The target is the bacterial FeMo cofactor biosynthesis protein NifB.

Target sequence: MKVAFATQDLRRVDAHFGWAKNIAIYDVAPSGHVFLKAVEFEGDLKEDGDDDKLAPKIEAIKDCAILYVAAIGGAGAARVVANNIHPIKVNKPENILALLEKLERVLKGTPPPWLRKALAKDQRRTFEFDE

Starting minibinder: QNFSLEKRKEKVDKLVKEVRKNEGISAEEIYARMFAIFFDIQNNPSIFEELLEYFKRKSGNEEKFAEVKEEMEDMKDFFRFQKLLQ

Backbone model:
Amino acid sequence: MKVAFATQDLRRVDAHFGWAKNIAIYDVAPSGHVFLKAVEFEGDLKEDGDDDKLAPKIEAIKDCAILYVAAIGGAGAARVVANNIHPIKVNKPENILALLEKLERVLKGTPPPWLRKALAKDQRRTFEFDE
Amino acid sequence: QNFSLEKRKEKVDKLVKEVRKNEGISAEEIYARMFAIFFDIQNNPSIFEELLEYFKRKSGNEEKFAEVKEEMEDMKDFFRFQKLLQ
Repeated sequence: MKVAFATQDLRRVDAHFGWAKNIAIYDVAPSGHVFLKAVEFEGDLKEDGDDDKLAPKIEAIKDCAILYVAAIGGAGAARVVANNIHPIKVNKPENILALLEKLERVLKGTPPPWLRKALAKDQRRTFEFDE
Repeated sequence: QNFSLEKRKEKVDKLVKEVRKNEGISAEEIYARMFAIFFDIQNNPSIFEELLEYFKRKSGNEEKFAEVKEEMEDMKDFFRFQKLLQ
């Protein structure tokens, strides 16, 4: 599954989603992770002032299951969730590699129901109903 | 105000009123907006539960909200277990 990280330095989750200089994207599986890309943004994108300025960031992460942020506003969070992306706020700047290790450990074990649904999202929709 | 719960109740009220006025709002959009309201209080379990009860009372039994209420177990599950990933 793809996981996005809002970051200034590509090493830590230390950025507000609206003002992040970079979004780092990794592919994560129980077996490990692979760096996919970093997308750079102009540093003054604000979620509360202009939805068009958020649109490039939403487009960049639209195929991700998880977005790690240091902060996100209500409007930004609603847009992220509307794209079936789960925002996770860190309480302090966290090392991206440390967060990836936590993800890998949870994926190796018994992931909680919401995370299992996020994994099944690779097919674009998680359904509790069979058709 | 210092009580985030009262501000969150106001947001729930606005959402419920908007949904009742706008027949085009999908269950997915309602869920996303509710998720965003709860996101900022995820570290306050008592406030979380009280706000969830408030939403259930305000939304009543309307069909537009029935699907969202069924999905609210996903919201509770997410906030319960996300700490494993923080």

All structures and outcomes here are computed predictions, and none has been tested by experiment.

The first trial makes D77Q in helix 4 of the starting binder, which serves as the baseline. D77 rests on target P113 and hydrogen bonds to the backbone of target W114. Grafting D77Q onto the baseline leaves its predicted grip about unchanged. Q77 makes no lasting contact, so the aspartate's interactions seem dispensable. The baseline keeps D77.

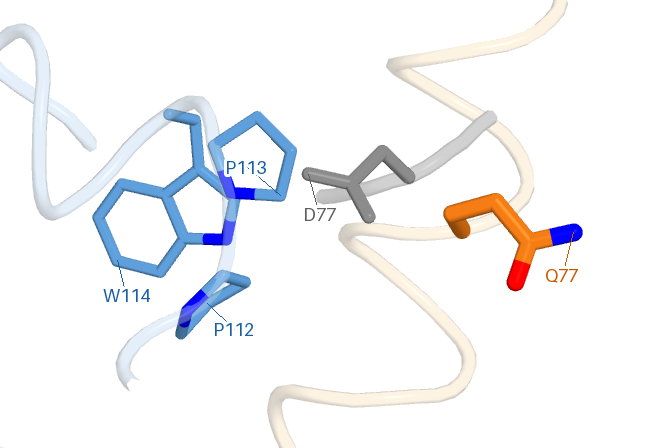
D77Q near target P112, P113 and W114, with the old side chain in gray, the new one in orange and target residues in blue. Dashes in these pictures mark polar contacts in a single prediction; only those that persist from model to model count as bonds in the text.

Trial 2 combines A36G in helix 2 with F81M in helix 4. Binder A36 sits against target G74, A77 and A78, and binder F81 against target P112. If both substitutions are made, the binder is predicted to bind far better. G36 only grazes G74 and A78, while M81 still meets P112. Binder F35 and F39 now reach target A77, although contacts with target V81 and K89 fall away. Removing the methyl group may let helix 2 settle closer, but this trial cannot divide the credit. Both substitutions enter the baseline.

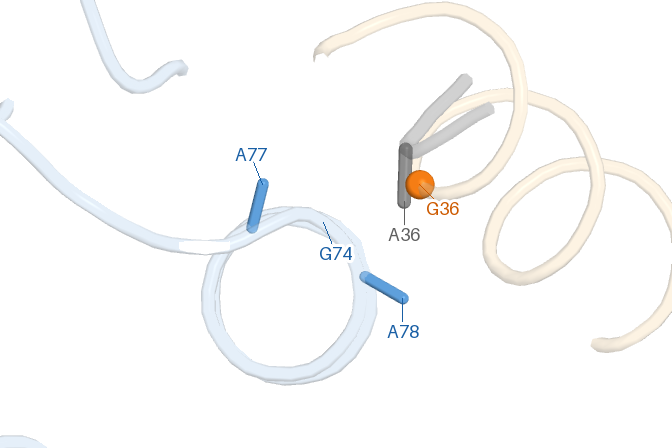
A36G beside target G74, A77 and A78.

Trial 3 makes D40E in helix 2, where the aspartate hydrogen bonds to the backbone of target G74. As a variant of the baseline, D40E is a stronger binder in the prediction. E40 keeps the hydrogen bond and also lies against G74. The extra methylene probably lets the carboxylate reach the backbone while the side chain covers some surface. D40E is carried forward.

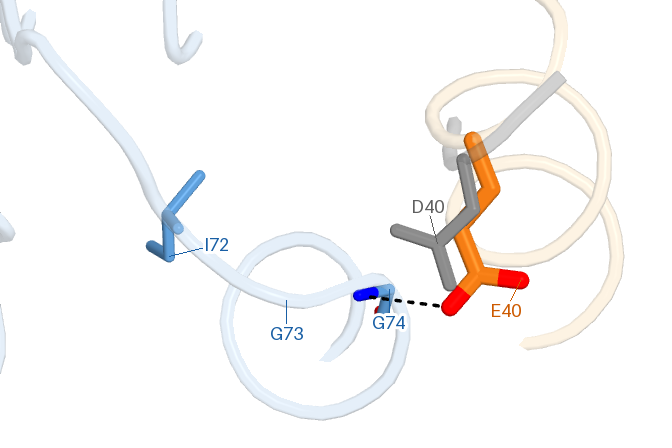
D40E beside target I72, G73 and G74.

Trial 4 makes F78Q in helix 4, replacing a ring that contacts target H86, I88 and W114. All told, the F78Q variant is predicted to bind more weakly. Q78 still touches H86 and W114 but loses I88, and the salt bridge from binder D74 to target K117 disappears. Binder Q82 gains a hydrogen bond to H86, yet a polar amide seems a poor replacement for a ring in this largely hydrophobic patch. F78 stays.

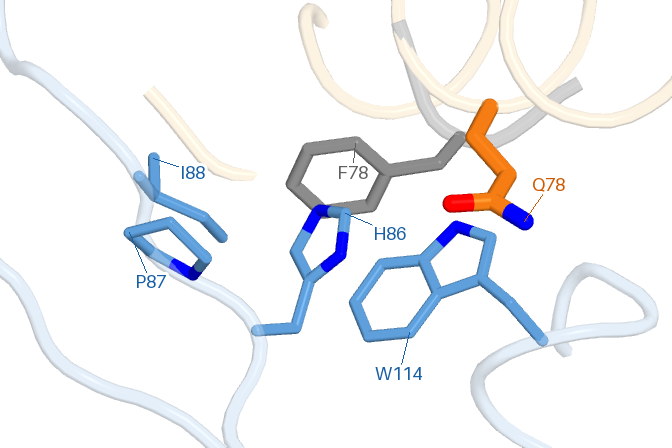
F78Q among target H86, P87, I88 and W114.

Trial 5 pairs F78Q with K83I. Binder F78 lies against target H86, I88 and W114, whereas K83, also in helix 4, has no consistent partner. Grafting the pair onto the baseline loosens its predicted grip. I83 makes no lasting contact either, and Q78 hydrogen bonds to H86 but again misses I88. The likely cost is the missing ring, as in trial 4. Neither substitution is kept.

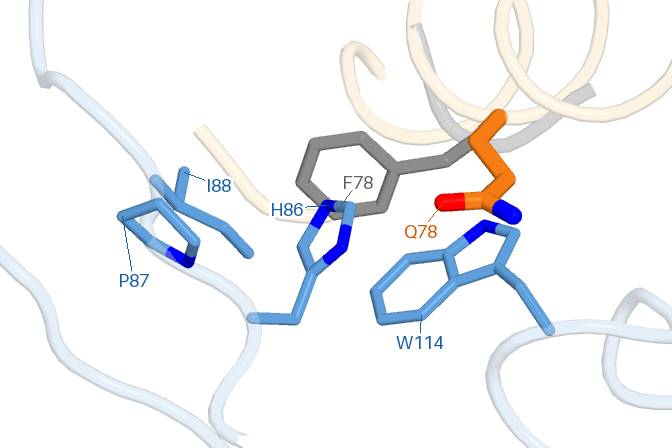
F78Q with target H86, P87, I88 and W114.

Trial 6 combines E40D with D74E. Binder E40 touches target G74 and hydrogen bonds to its backbone, and binder D74 forms a salt bridge with target K117. If both are made, the binder is expected to bind worse. E74 preserves the salt bridge, but D40 only brushes target I72 and G74. This agrees with the preference for glutamate in trial 3, though D74E may also contribute. The baseline is unchanged.

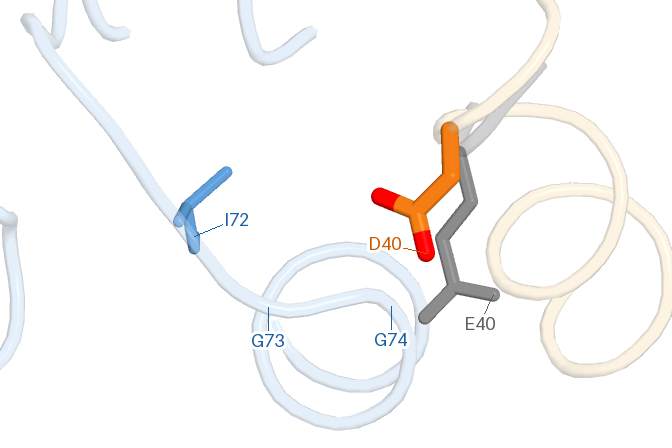
E40D beside target I72, G73 and G74.

Trial 7 makes Y31K in helix 2, where the tyrosine only skims target V81. As a variant of the baseline, Y31K is a far weaker predicted binder. K31 finds no stable partner, and binder D74 and F78 lose target K117 and I88, respectively. The tyrosine's faint contact does not explain so large an effect; it may help hold the binder's helices in position. Y31 stays.

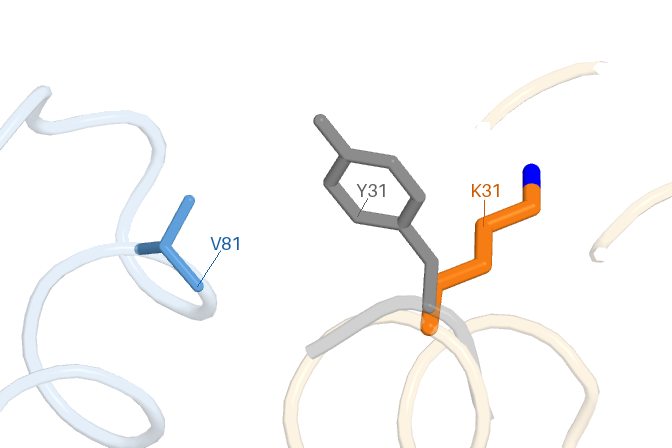
Y31K near target V81.

Trial 8 makes F39L in helix 2, where the ring lies against target I72, A77 and P87. All told, the F39L variant is computed to bind far more weakly. L39 keeps I72 and P87, but both it and binder F35 lose A77, and binder E40 loses its hydrogen bond to target G74. Leucine is probably too small to span this patch, so the helix shifts. F39 stays.

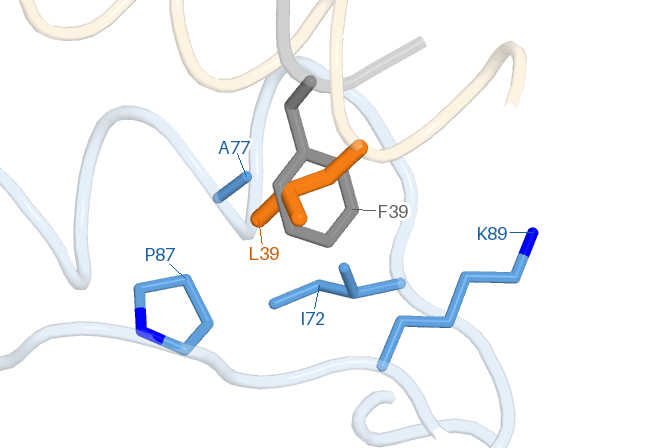
F39L among target I72, A77, P87 and K89.

Trial 9 makes Y31R, again replacing the tyrosine at the edge of target V81. Grafting Y31R onto the baseline loosens its modelled grip. R31 grazes V81 much as Y31 does, so the contacts leave the drop unexplained. Together with the lysine result, it suggests that a flexible, positive side chain suits this position less than the ring. The substitution is dropped.

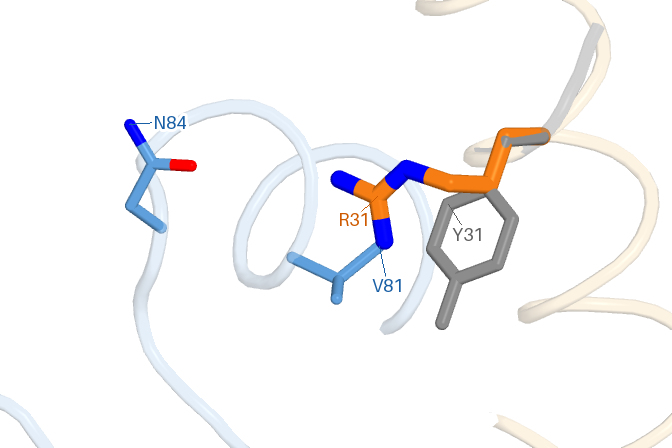
Y31R near target V81 and N84.

Trial 10 combines F35Y in helix 2 with L84Q in helix 4. Binder F35 contacts target A77, V81 and P87, and binder L84 lightly touches target K102 and V106. If both are made, the binder is predicted to bind far worse. Y35 keeps the same partners and Q84 rests on V106, so lost contacts are not the explanation. Each substitution brings a polar group against nonpolar surface, and either could pay a cost for shedding water. Neither is kept.

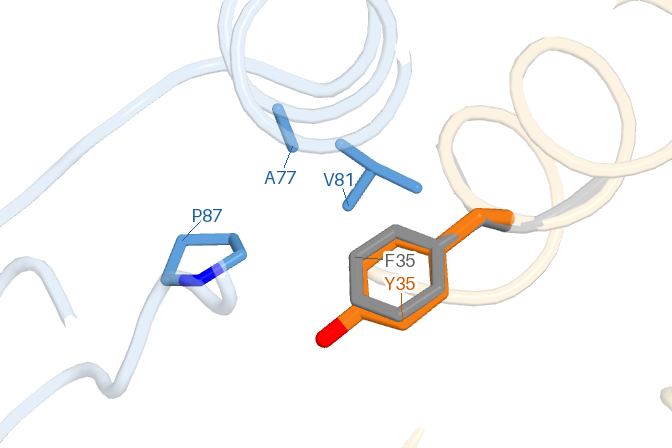
F35Y against target A77, V81 and P87.

Trial 11 makes F39M, replacing the ring that spans target I72, A77 and P87. As a variant of the baseline, F39M is a far weaker binder in the model. M39 holds A77 and P87 but loses I72, and binder F35 slips off A77. Since leucine and methionine each cover only part of the patch, the breadth of the ring probably matters as well as its hydrophobicity. F39 stays.

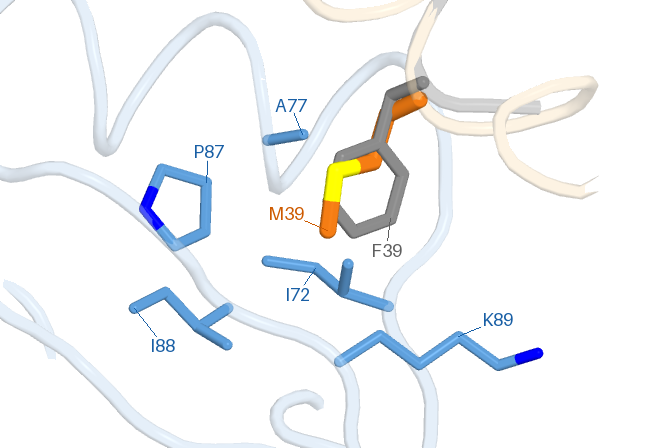
F39M among target I72, A77, P87, I88 and K89.

Trial 12 combines E40K with L85G. Binder E40 hydrogen bonds to the backbone of target G74. Binder L85, at the end of helix 4, nestles among target I88, L103, V106 and W114, and its backbone hydrogen bonds to target Y68. All told, the variant is predicted to bind far more weakly. The model cannot place it reliably, so its contacts are unknown. Lysine cannot accept a hydrogen bond as glutamate does, and glycine would leave a hydrophobic pocket empty; either might suffice. Both are dropped.

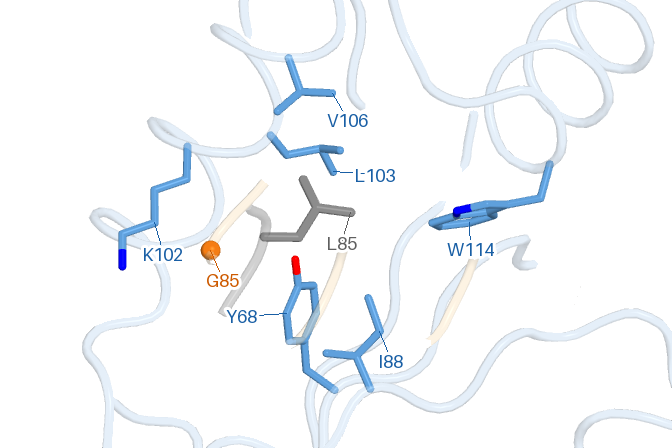
L85G, with the variant laid onto the baseline's pose, among target Y68, I88, K102, L103, V106 and W114.

Trial 13 makes G36R, where the glycine just brushes target G74 and A78. Grafting G36R onto the baseline greatly loosens its predicted grip. No dependable bound arrangement emerges. The likely reason is that a long, charged side chain has no room where helix 2 passes so close to the target. G36 stays.

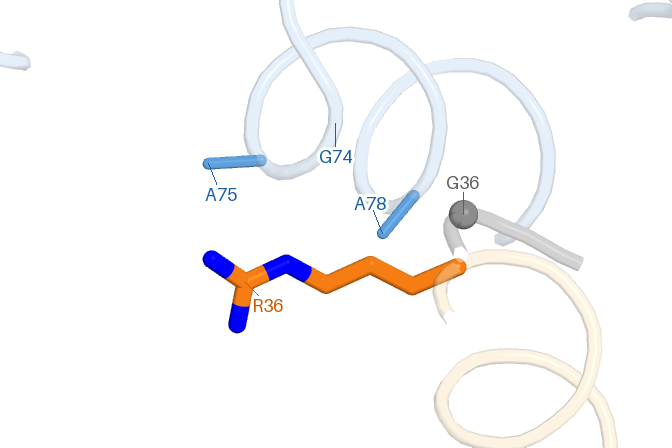
G36R near target G74, A75 and A78.

Trial 14 makes Q86D at the binder's C-terminus. Q86 rests on target I88 and hydrogen bonds to the backbone of target K89, while its own backbone bonds to target K102. If Q86D is made, the binder is expected to bind worse. Only the bond to K102 survives. Aspartate is shorter and cannot donate a side-chain hydrogen bond, which plausibly explains the losses. Q86 stays.

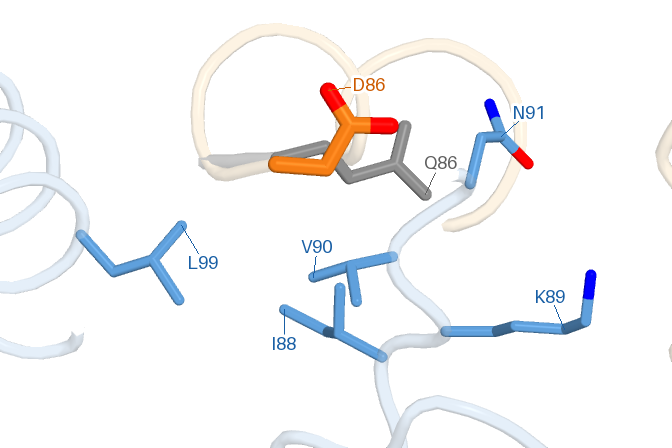
Q86D near target I88, K89, V90, N91 and L99.

Trial 15 combines Y31Q with F78Y. Binder Y31 skims target V81, and binder F78 contacts target H86, I88 and W114. As a variant of the baseline, the pair gives a weaker predicted binder. Q31 has no lasting contact. Y78 hydrogen bonds to H86 and still touches W114 but loses I88, as glutamine did, and the salt bridge to target K117 goes too. Added polarity at binder position 78 may again be unhelpful, but Y31Q could equally be responsible. Neither is kept.

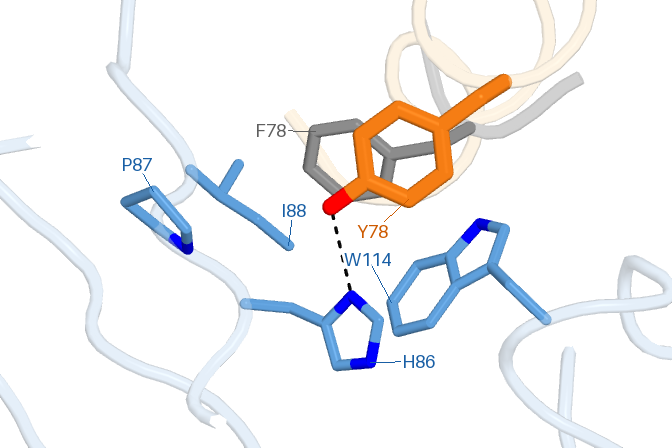
F78Y among target H86, P87, I88 and W114.

Trial 16 combines A32I in helix 2 with Q82V in helix 4. Binder A32 touches target A82, and binder Q82 lightly meets target P87, I88 and K89. All told, the variant is modelled to bind more weakly. I32 spreads over target A78, V81 and A82, and V82 rests on I88, which binder Q86 no longer touches. The broader packing brings no gain, perhaps because the branched side chains disturb the helices or their seating. Both are dropped.

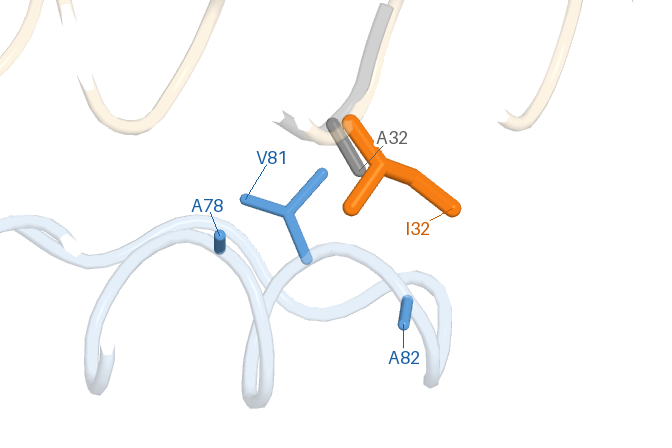
A32I against target A78, V81 and A82.

Trial 17 combines N43V with M81F. Binder N43, in a loop, grazes target N91, and binder M81 lies on target P112. Grafting the pair onto the baseline leaves its predicted grip about the same. V43 makes no lasting contact, and F81 still covers P112. Some helix 2 contacts fade, including E40's hydrogen bond, while binder D77 gains one to the backbone of target W114. Restoring phenylalanine at little apparent cost hints that A36G drove the gain in trial 2, though N43V clouds the comparison. The baseline is unchanged.

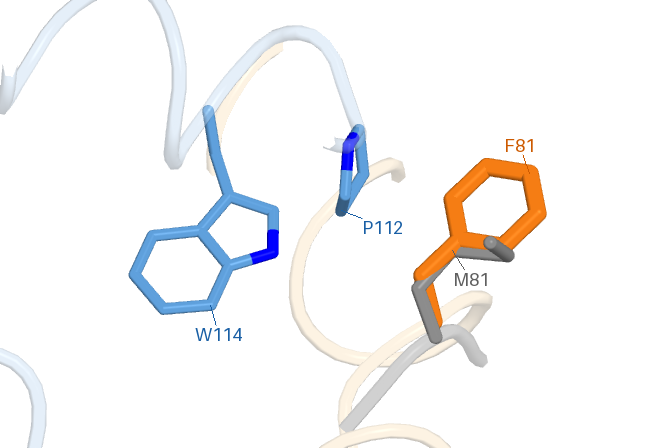
M81F beside target P112 and W114.

Trial 18 makes G36V, replacing the glycine that skirts target G74 and A78. If G36V is made, the binder is predicted to bind far worse. V36 presses on target G74, A77 and A78, but binder F35 and F39 lose A77 and binder E40 loses its hydrogen bond. Valine appears to act as a wedge, making contacts at its neighbors' expense. G36 stays.

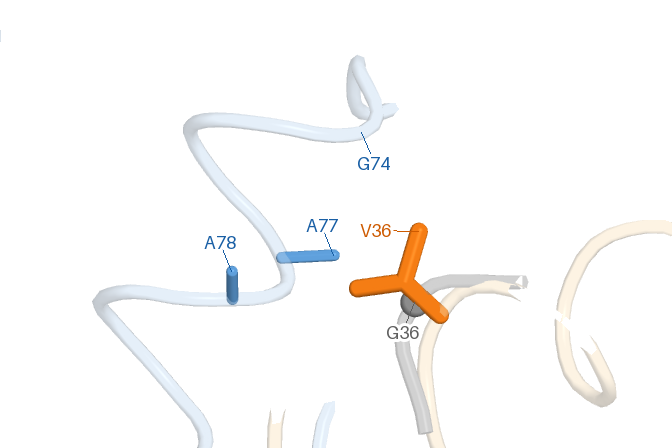
G36V against target G74, A77 and A78.

Trial 19 makes L85I. Binder L85 sits among target I88, L103, V106 and W114, with a backbone hydrogen bond to target Y68. As a variant of the baseline, L85I is predicted to be about equally effective. I85 keeps all these interactions, suggesting that the pocket accepts either shape of this hydrophobic side chain. The baseline keeps L85.

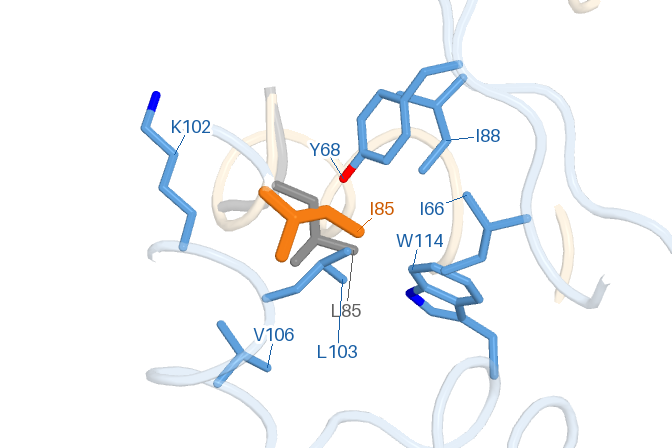
L85I among target I66, Y68, I88, K102, L103, V106 and W114.

The best design overall is the baseline from trial 3, carrying A36G, D40E and F81M. It is predicted to bind far better than the starting binder, with a confidently modelled interface.

Final sequence: QNFSLEKRKEKVDKLVKEVRKNEGISAEEIYARMFGIFFEIQNNPSIFEELLEYFKRKSGNEEKFAEVKEEMEDMKDFFRMQKLLQ

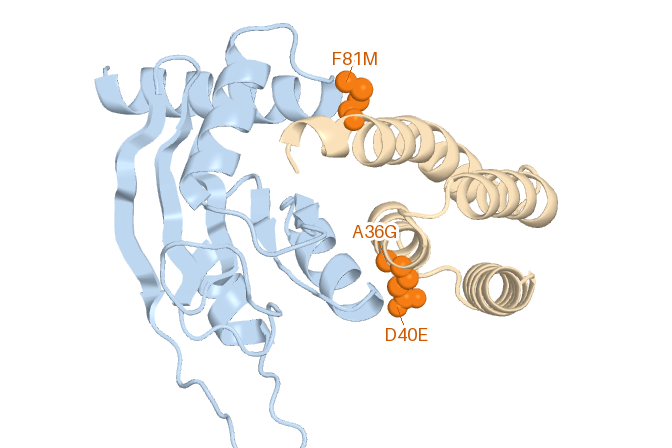
The final complex, with the target in pale blue, the binder in pale orange and the side chains that differ from the start as orange spheres.

On binder helix 2, the predictions favor phenylalanines at 35 and 39 over the nonpolar surface formed by target I72, A77, V81 and P87. They favor glycine at binder 36, apparently to let those rings come close, and glutamate at 40 to reach the backbone of target G74. Binder Y31 is worth keeping despite its faint contact.

On binder helix 4, they favor phenylalanine at 78 against target H86, I88 and W114, and leucine or isoleucine at 85 in the pocket lined by target I88, L103, V106 and W114. Methionine or phenylalanine at binder 81 covers target P112, an acid at binder 74 pairs with target K117, and the terminal glutamine reaches the backbone of target K89. Binder position 77 tolerates losing its contacts.

The predictions argue against bulk at binder 36, aliphatic replacements at 39, positive charge at 31, a polar side chain at 78 and aspartate at 86. Extra hydrogen bonds or packing are a poor trade when they displace the aromatic contacts.